# Fitting a minibinder to the helical face of VPS28

The C-terminal domain of yeast VPS28 (vacuolar protein sorting-associated protein 28) poses a mixed chemical problem. At the site considered here, its helices present small alanine and glycine residues, broad aromatic rings and charges of both signs. A binder has to cover the nonpolar surface while leaving each charge either a partner or access to water.

The target sequence is: FNAKYVAEATGNFITVMDALKLNYNAKDQLHPLLAELLISINRVTRDDFENRSKLIDWIVRINKLSIGDTLTETQIRELLFDLELAYKSFYALLD

The starting minibinder, 94 residues long, is: SNGGGEGEEYSEEEVREGLKIMLSIAKAALTIDESDERKMNAALLTIVKLAREYGSDEIIMQAIKAAIAYYIDKELFIKKLEKFIKLLKEALAQ

Predicted complex (target, then binder):
């Protein structure tokens, strides 16, 4: 793996998870962060890992929102859980 | 610049200063209450970004391992962070 690409992906994971813990819930706040995360993961690897596809599903869900729409508290908790598992699974690739 | 795609972003002095800042933040992170997730995430994010800019591949990968270990296990995190600190001290001693 390219160390600098892995560092970028790692930083993007932390940024998105921290934003969710701060209760950022708006489409226009979350979509850019998730998109940058997925792009940075794709630079590291094309290999699948647990919950990678769920991150893609979240982008699709969020794209269906209008600009003024937000995720519910339940959706934020679900997204955070999916991200944390994806983050741990991403670690398992870094051998 | 040439067409080789090489990047010489920083002088030896700038790299050394980046490593010193990383070391300071990593030592401070050992003292952050583990339950203070916000403060810890800020420290780890800064370490990962600085390692990307100034670190060798070994330093970058160790910063990443520490940052992820925080989400896995307390003892693993401390071990990885202490190894990161050791690598920084060795790099600065050169």

Each step mutates the baseline, meaning the best design so far, and is compared with it. All structures and changes in binding are computed, and none has been confirmed by measurement.

## The two contact helices

The binder meets the target through its helices 2 and 3. The first step makes two mutations in helix 2, Glu37 to Asp and Leu45 to Phe, and computed binding is essentially unaltered. The shorter Asp still forms a salt bridge with target Lys21, and Phe lies against target Gly11 as Leu does. Glycine has no side chain, which may leave room for either residue. Elsewhere, binder Ile60 reaches target Lys4, while binder Arg52 loses its salt bridge to target Glu8. The starting design remains the baseline.

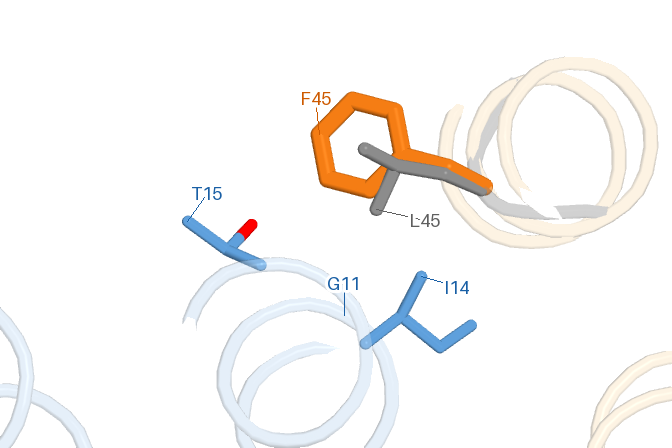
Binder Leu45 to Phe beside target Gly11, Ile14 and Thr15, with the old side chain in gray, the new one in orange and target residues in blue. In every panel, a dashed line is a polar contact in that particular model; a bond that most other predictions lack is treated as absent in the text.

With Lys65 to Ile and Ile72 to Leu, both in binder helix 3, the interaction is predicted to be strongly disfavored. Position 65 stays against target Tyr91, but position 72 leaves that ring for target Lys88. Binder Asn41 also loses target Ile14, and the Arg52 salt bridge opens, despite new contacts with target Lys4. Ile and Leu differ only in branching, so shape may matter near Tyr91, although either mutation could be responsible. Neither is kept.

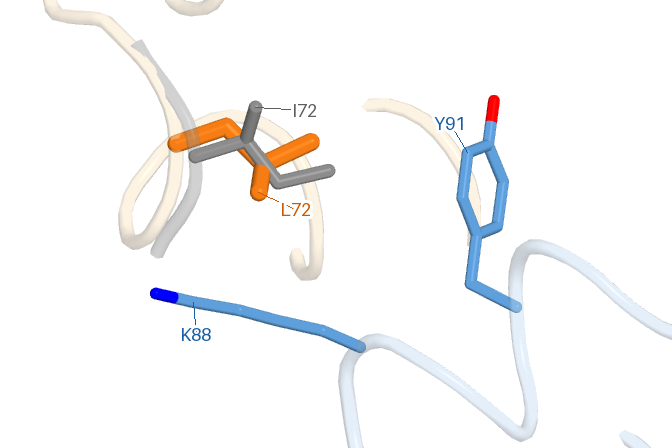
Binder Ile72 to Leu, with target Lys88 and Tyr91.

Make Asp57 to Tyr and Tyr71 to Arg, at opposite ends of helix 3, and the design ends up a stronger binder in the prediction. Tyr57 rests on target Ala3 as Asp does, offering an uncharged ring to a methyl group. Binder Tyr71 lies against target Met17, Glu84 and Tyr87. Its replacement gives up Met17 but keeps Tyr87, forms a salt bridge with Glu84 and makes a backbone hydrogen bond with target Lys88. These polar links plausibly outweigh the nearby positive charge of target Lys21, though Tyr57 may contribute too. Both mutations enter the baseline.

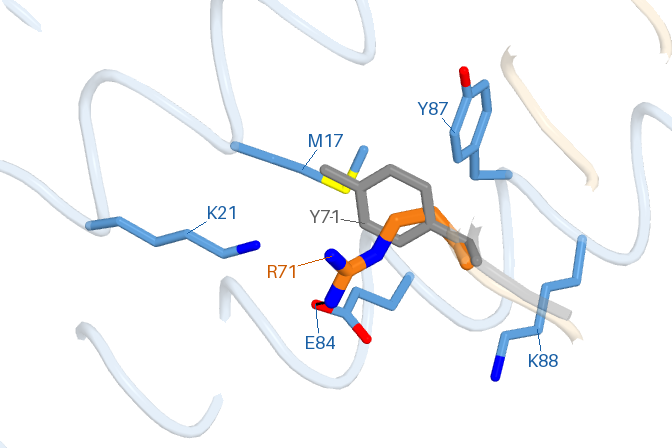
Binder Tyr71 to Arg among target Met17, Lys21, Glu84, Tyr87 and Lys88.

## Polar contacts in and around helix 2

For Arg38 to His together with Arg52 to Gln, both in binder helix 2, the predicted binding verdict is favorable. His38 keeps the contact with target Leu22 and adds packing and a hydrogen bond to target Asp18, which binder Asn41 now engages as well. Gln52 replaces the salt bridge to target Glu8 with a hydrogen bond, bonds to the backbone of target Lys4 and stays against target Ala7. Supplying hydrogen bond donors to the Asp18 carboxylate is a reasonable explanation, but this step alone cannot separate the mutations. Both are carried forward.

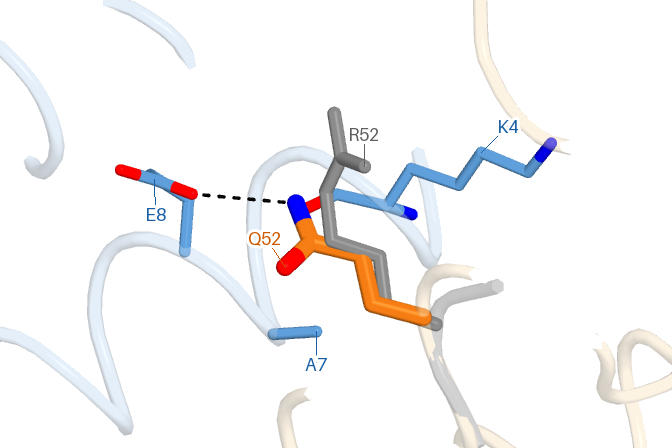
Binder Arg52 to Gln, with target Lys4, Ala7 and Glu8.

Within the binder, Glu37 to Tyr in helix 2 and Lys80 to Ile in helix 4 greatly decrease predicted affinity. In the baseline, Glu37 pairs with target Lys21, whereas Lys80 only grazes target Tyr91. The mutant cannot be placed reliably on the target, so its contacts are unknown. Losing the negative charge, which Asp preserves in the earlier step, is one possible cause. The baseline stands.

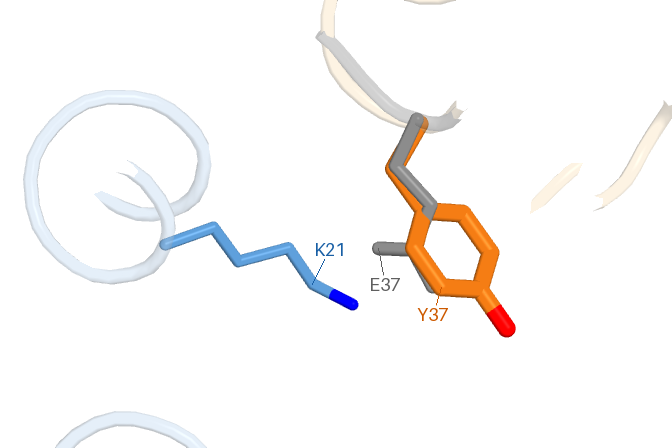
Binder Glu37 to Tyr, with target Lys21.

If the binder takes His38 to Arg and Arg71 to Lys, it is expected to bind less strongly. Arg38 touches target Leu22 but lacks the histidine's hold on target Asp18. Lys71 keeps the salt bridge to target Glu84 and the contact with Tyr87, yet loses the backbone hydrogen bond with Lys88. Binder Gln52 also lets go of target Glu8. New contacts from binder Lys65 to target Asp95 and from binder Leu76 to target Tyr91 apparently do not compensate, and the pair is dropped.

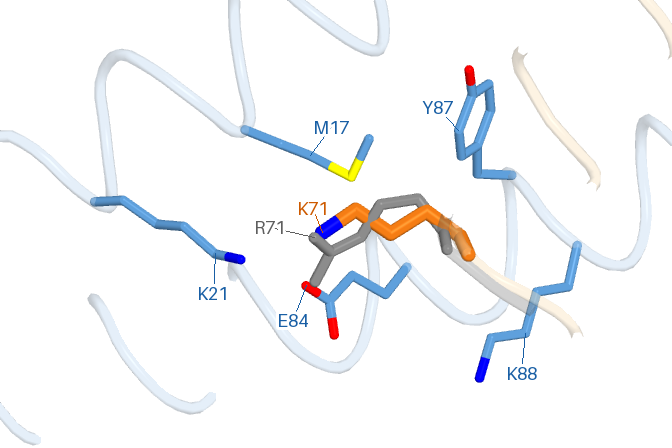
Binder Arg71 to Lys among target Met17, Lys21, Glu84, Tyr87 and Lys88.

For Gly4 to Asp in the binder's opening loop and Leu44 to Glu in helix 2, the computation gives much weaker binding. Position 4 has no lasting contact either way, and position 44 only brushes target Ile14. Farther off, binder Arg71 loses its salt bridge to target Glu84 and Gln52 its bond to target Glu8, while binder Glu6 and Glu8 pair with target Lys4. A carboxylate in place of leucine may be poorly solvated or disturb the binder's own packing, but the local contacts do not settle this. Neither mutation is retained.

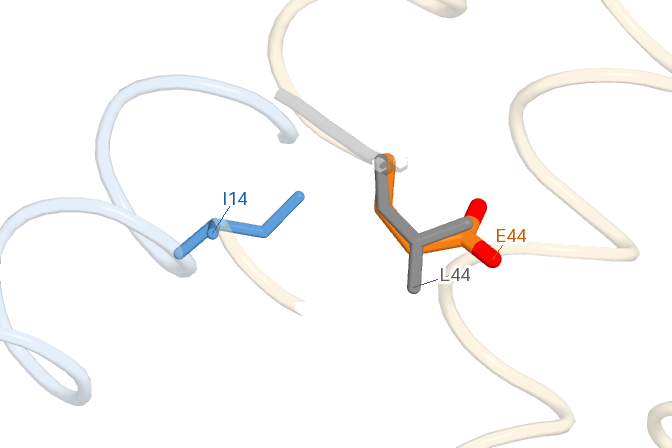
Binder Leu44 to Glu beside target Ile14.

With binder Gln52 to Arg alone, the interaction is predicted to be slightly favored. Arg trades the glutamine's hydrogen bonds for the original salt bridge to target Glu8, and lies along target Lys4, Ala7 and Glu8. It joins the baseline. This reversal also clarifies the earlier pairing of His38 with Gln52: since undoing the glutamine helps a little, that gain probably comes from the histidine.

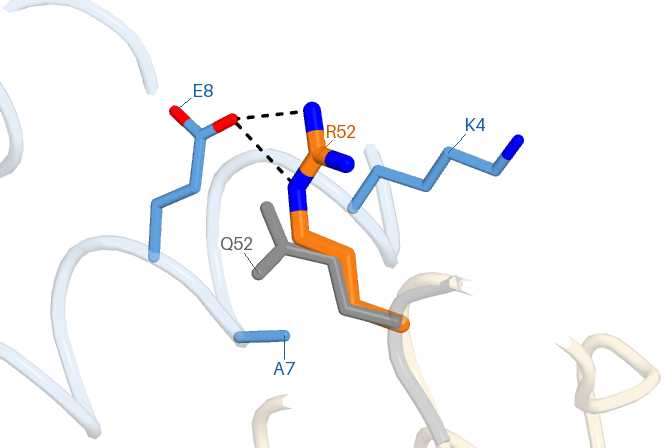
Binder Gln52 to Arg, with target Lys4, Ala7 and Glu8.

## The middle of the contact face

Introduce Asn41 to Tyr in helix 2 and Ile68 to Ala in helix 3, and the modelled result is a far weaker binder. In the baseline, Asn41 sits against target Ile14 and hydrogen bonds to target Asp18, while Ile68 covers target Tyr87 and Tyr91. No dependable arrangement of the mutant complex emerges. Tyr may crowd a compact polar contact, and Ala may leave the aromatic rings uncovered. Both mutations are discarded.

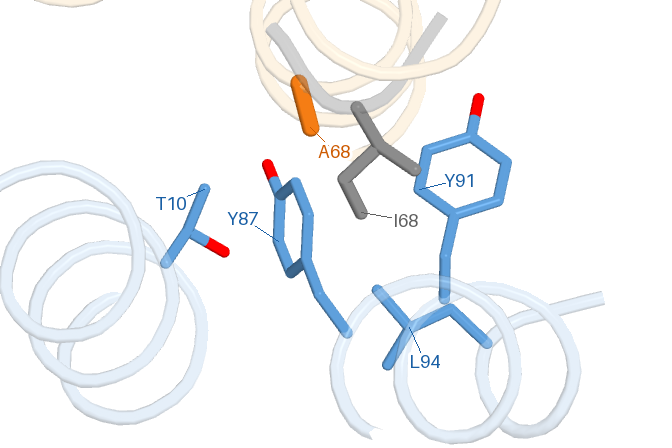
Binder Ile68 to Ala, with target Thr10, Tyr87, Tyr91 and Leu94.

For Ile60 to Trp, a single mutation in binder helix 3, the computed verdict is strongly unfavorable. Ile60 nestles against target Ala3, whereas the Trp variant has no trustworthy bound position. The loss belongs to this one mutation, and a likely reason is that the indole ring needs more room than the closely approaching helices allow. Ile60 stays.

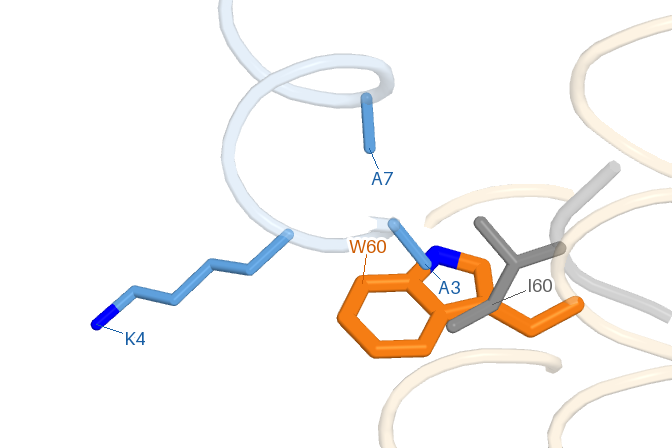
Binder Ile60 to Trp, with target Ala3, Lys4 and Ala7.

## The target's first helix and the binder's periphery

Within the binder, Glu12 to Pro in helix 1 and Arg52 to Ala in helix 2 leave predicted affinity about the same. Position 12 makes no consistent contact before or after. Ala52 loses the salt bridge to target Glu8 and scarcely reaches target Lys4 and Ala7, and binder Arg71 loses its backbone bond with target Lys88. The contacts do not explain why this costs so little, but the result suggests that the Glu8 salt bridge is dispensable. The baseline is unchanged.

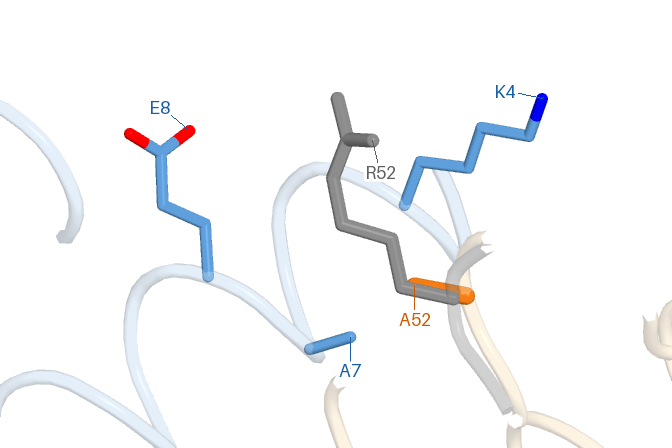
Binder Arg52 to Ala, with target Lys4, Ala7 and Glu8.

If the binder receives Arg52 to Gly along with Gln62 to Lys in helix 3, it is expected to bind less strongly. Position 62 has no steady partner on the target, and Gly52 makes as little contact as Ala does. Packing also slips elsewhere: binder His38, Met61 and Ile64 no longer press on target Asp18, Ala3 and Ala7, respectively, although Ile64 gains target Tyr91 and binder Lys65 pairs with target Asp95. Because alanine supports a helix and glycine tends to loosen one, a less stable helix 2 is a plausible cause, though Lys62 cannot be excluded. The pair is set aside.

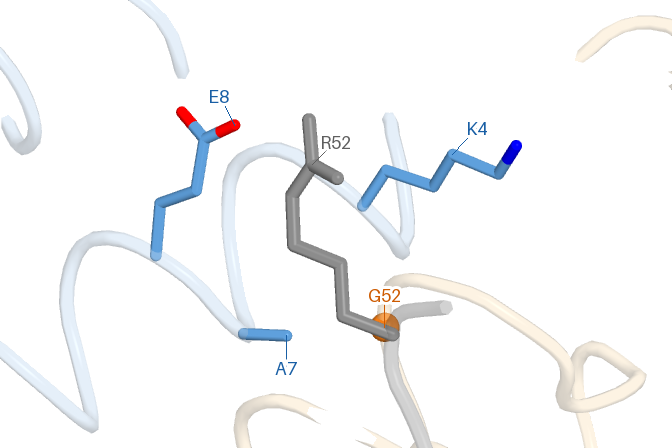
Binder Arg52 to Gly, with target Lys4, Ala7 and Glu8.

For Lys74 to Tyr in binder helix 4, computed binding is about unaltered. Neither side chain holds a contact with the target, which fits the outcome. Some contacts of binder His38, Ile64 and Arg71 lapse without evident cost, and the baseline keeps Lys74.

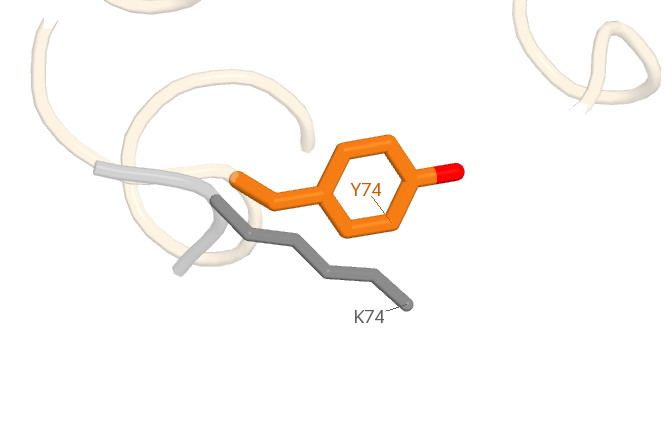
Binder Lys74 to Tyr, with no target residue near enough to be drawn.

With Glu9 to Gly in the opening loop, His38 to Arg in helix 2 and Ile64 to Val in helix 3, the binder's interaction with the target is predicted to be favored. Position 9 has no persistent contact, and Arg38 keeps target Leu22 while giving up Asp18. The smaller Val64 still covers target Val6, Ala7 and Thr10. Binder Met61 now reaches target Val6, Ile68 reaches Phe90 and Leu76 reaches Tyr91, while Glu37 packs less against target Lys21 and Arg71 loses its backbone bond. Trimming position 64 may let helix 3 settle more snugly, offsetting the loss of a histidine that appears helpful earlier, but no mutation is isolated here. All three are kept.

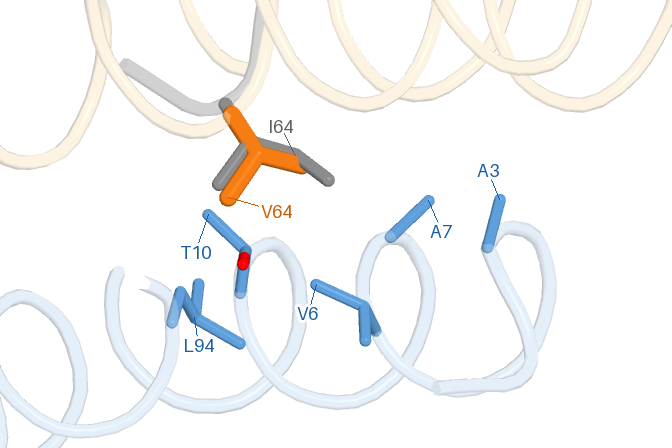
Binder Ile64 to Val among target Ala3, Val6, Ala7, Thr10 and Leu94.

## The whole interface

The best design differs from the start by Glu9 to Gly, Asp57 to Tyr, Ile64 to Val and Tyr71 to Arg. It is predicted to bind far better, with a confidently modelled interface.

Its sequence is: SNGGGEGEGYSEEEVREGLKIMLSIAKAALTIDESDERKMNAALLTIVKLAREYGSYEIIMQAVKAAIAYRIDKELFIKKLEKFIKLLKEALAQ

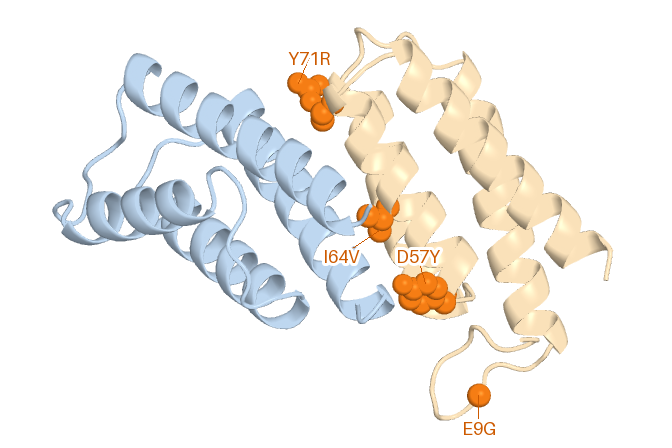
The final complex, with the target in pale blue, the binder in pale orange and side chains that differ from the start as orange spheres.

The predictions favor a close fit of moderately sized nonpolar side chains. Binder Val48, Ile60, Met61 and Val64 cover the target's first helix, with Tyr57 alongside and Leu or Phe tolerated at 45. Binder Ile68, Ile72 and Leu76, joined by Lys65, meet the aromatic patch around target Tyr91.

Around this core, they favor an acid at binder position 37 for target Lys21, Asn at 41 for Asp18 and Arg at 71 for Glu84, though these preferences rest on combined mutations. Binder position 38 accommodates His or Arg, with His ahead where the two can be compared, and Arg at 52 offers only a small advantage.

The clearest thing to avoid is Trp at binder position 60. Paired mutations also caution against Tyr at 37 or 41, an acid at 44, Gly at 52, Ala at 68, and Ile at 65 combined with Leu at 72.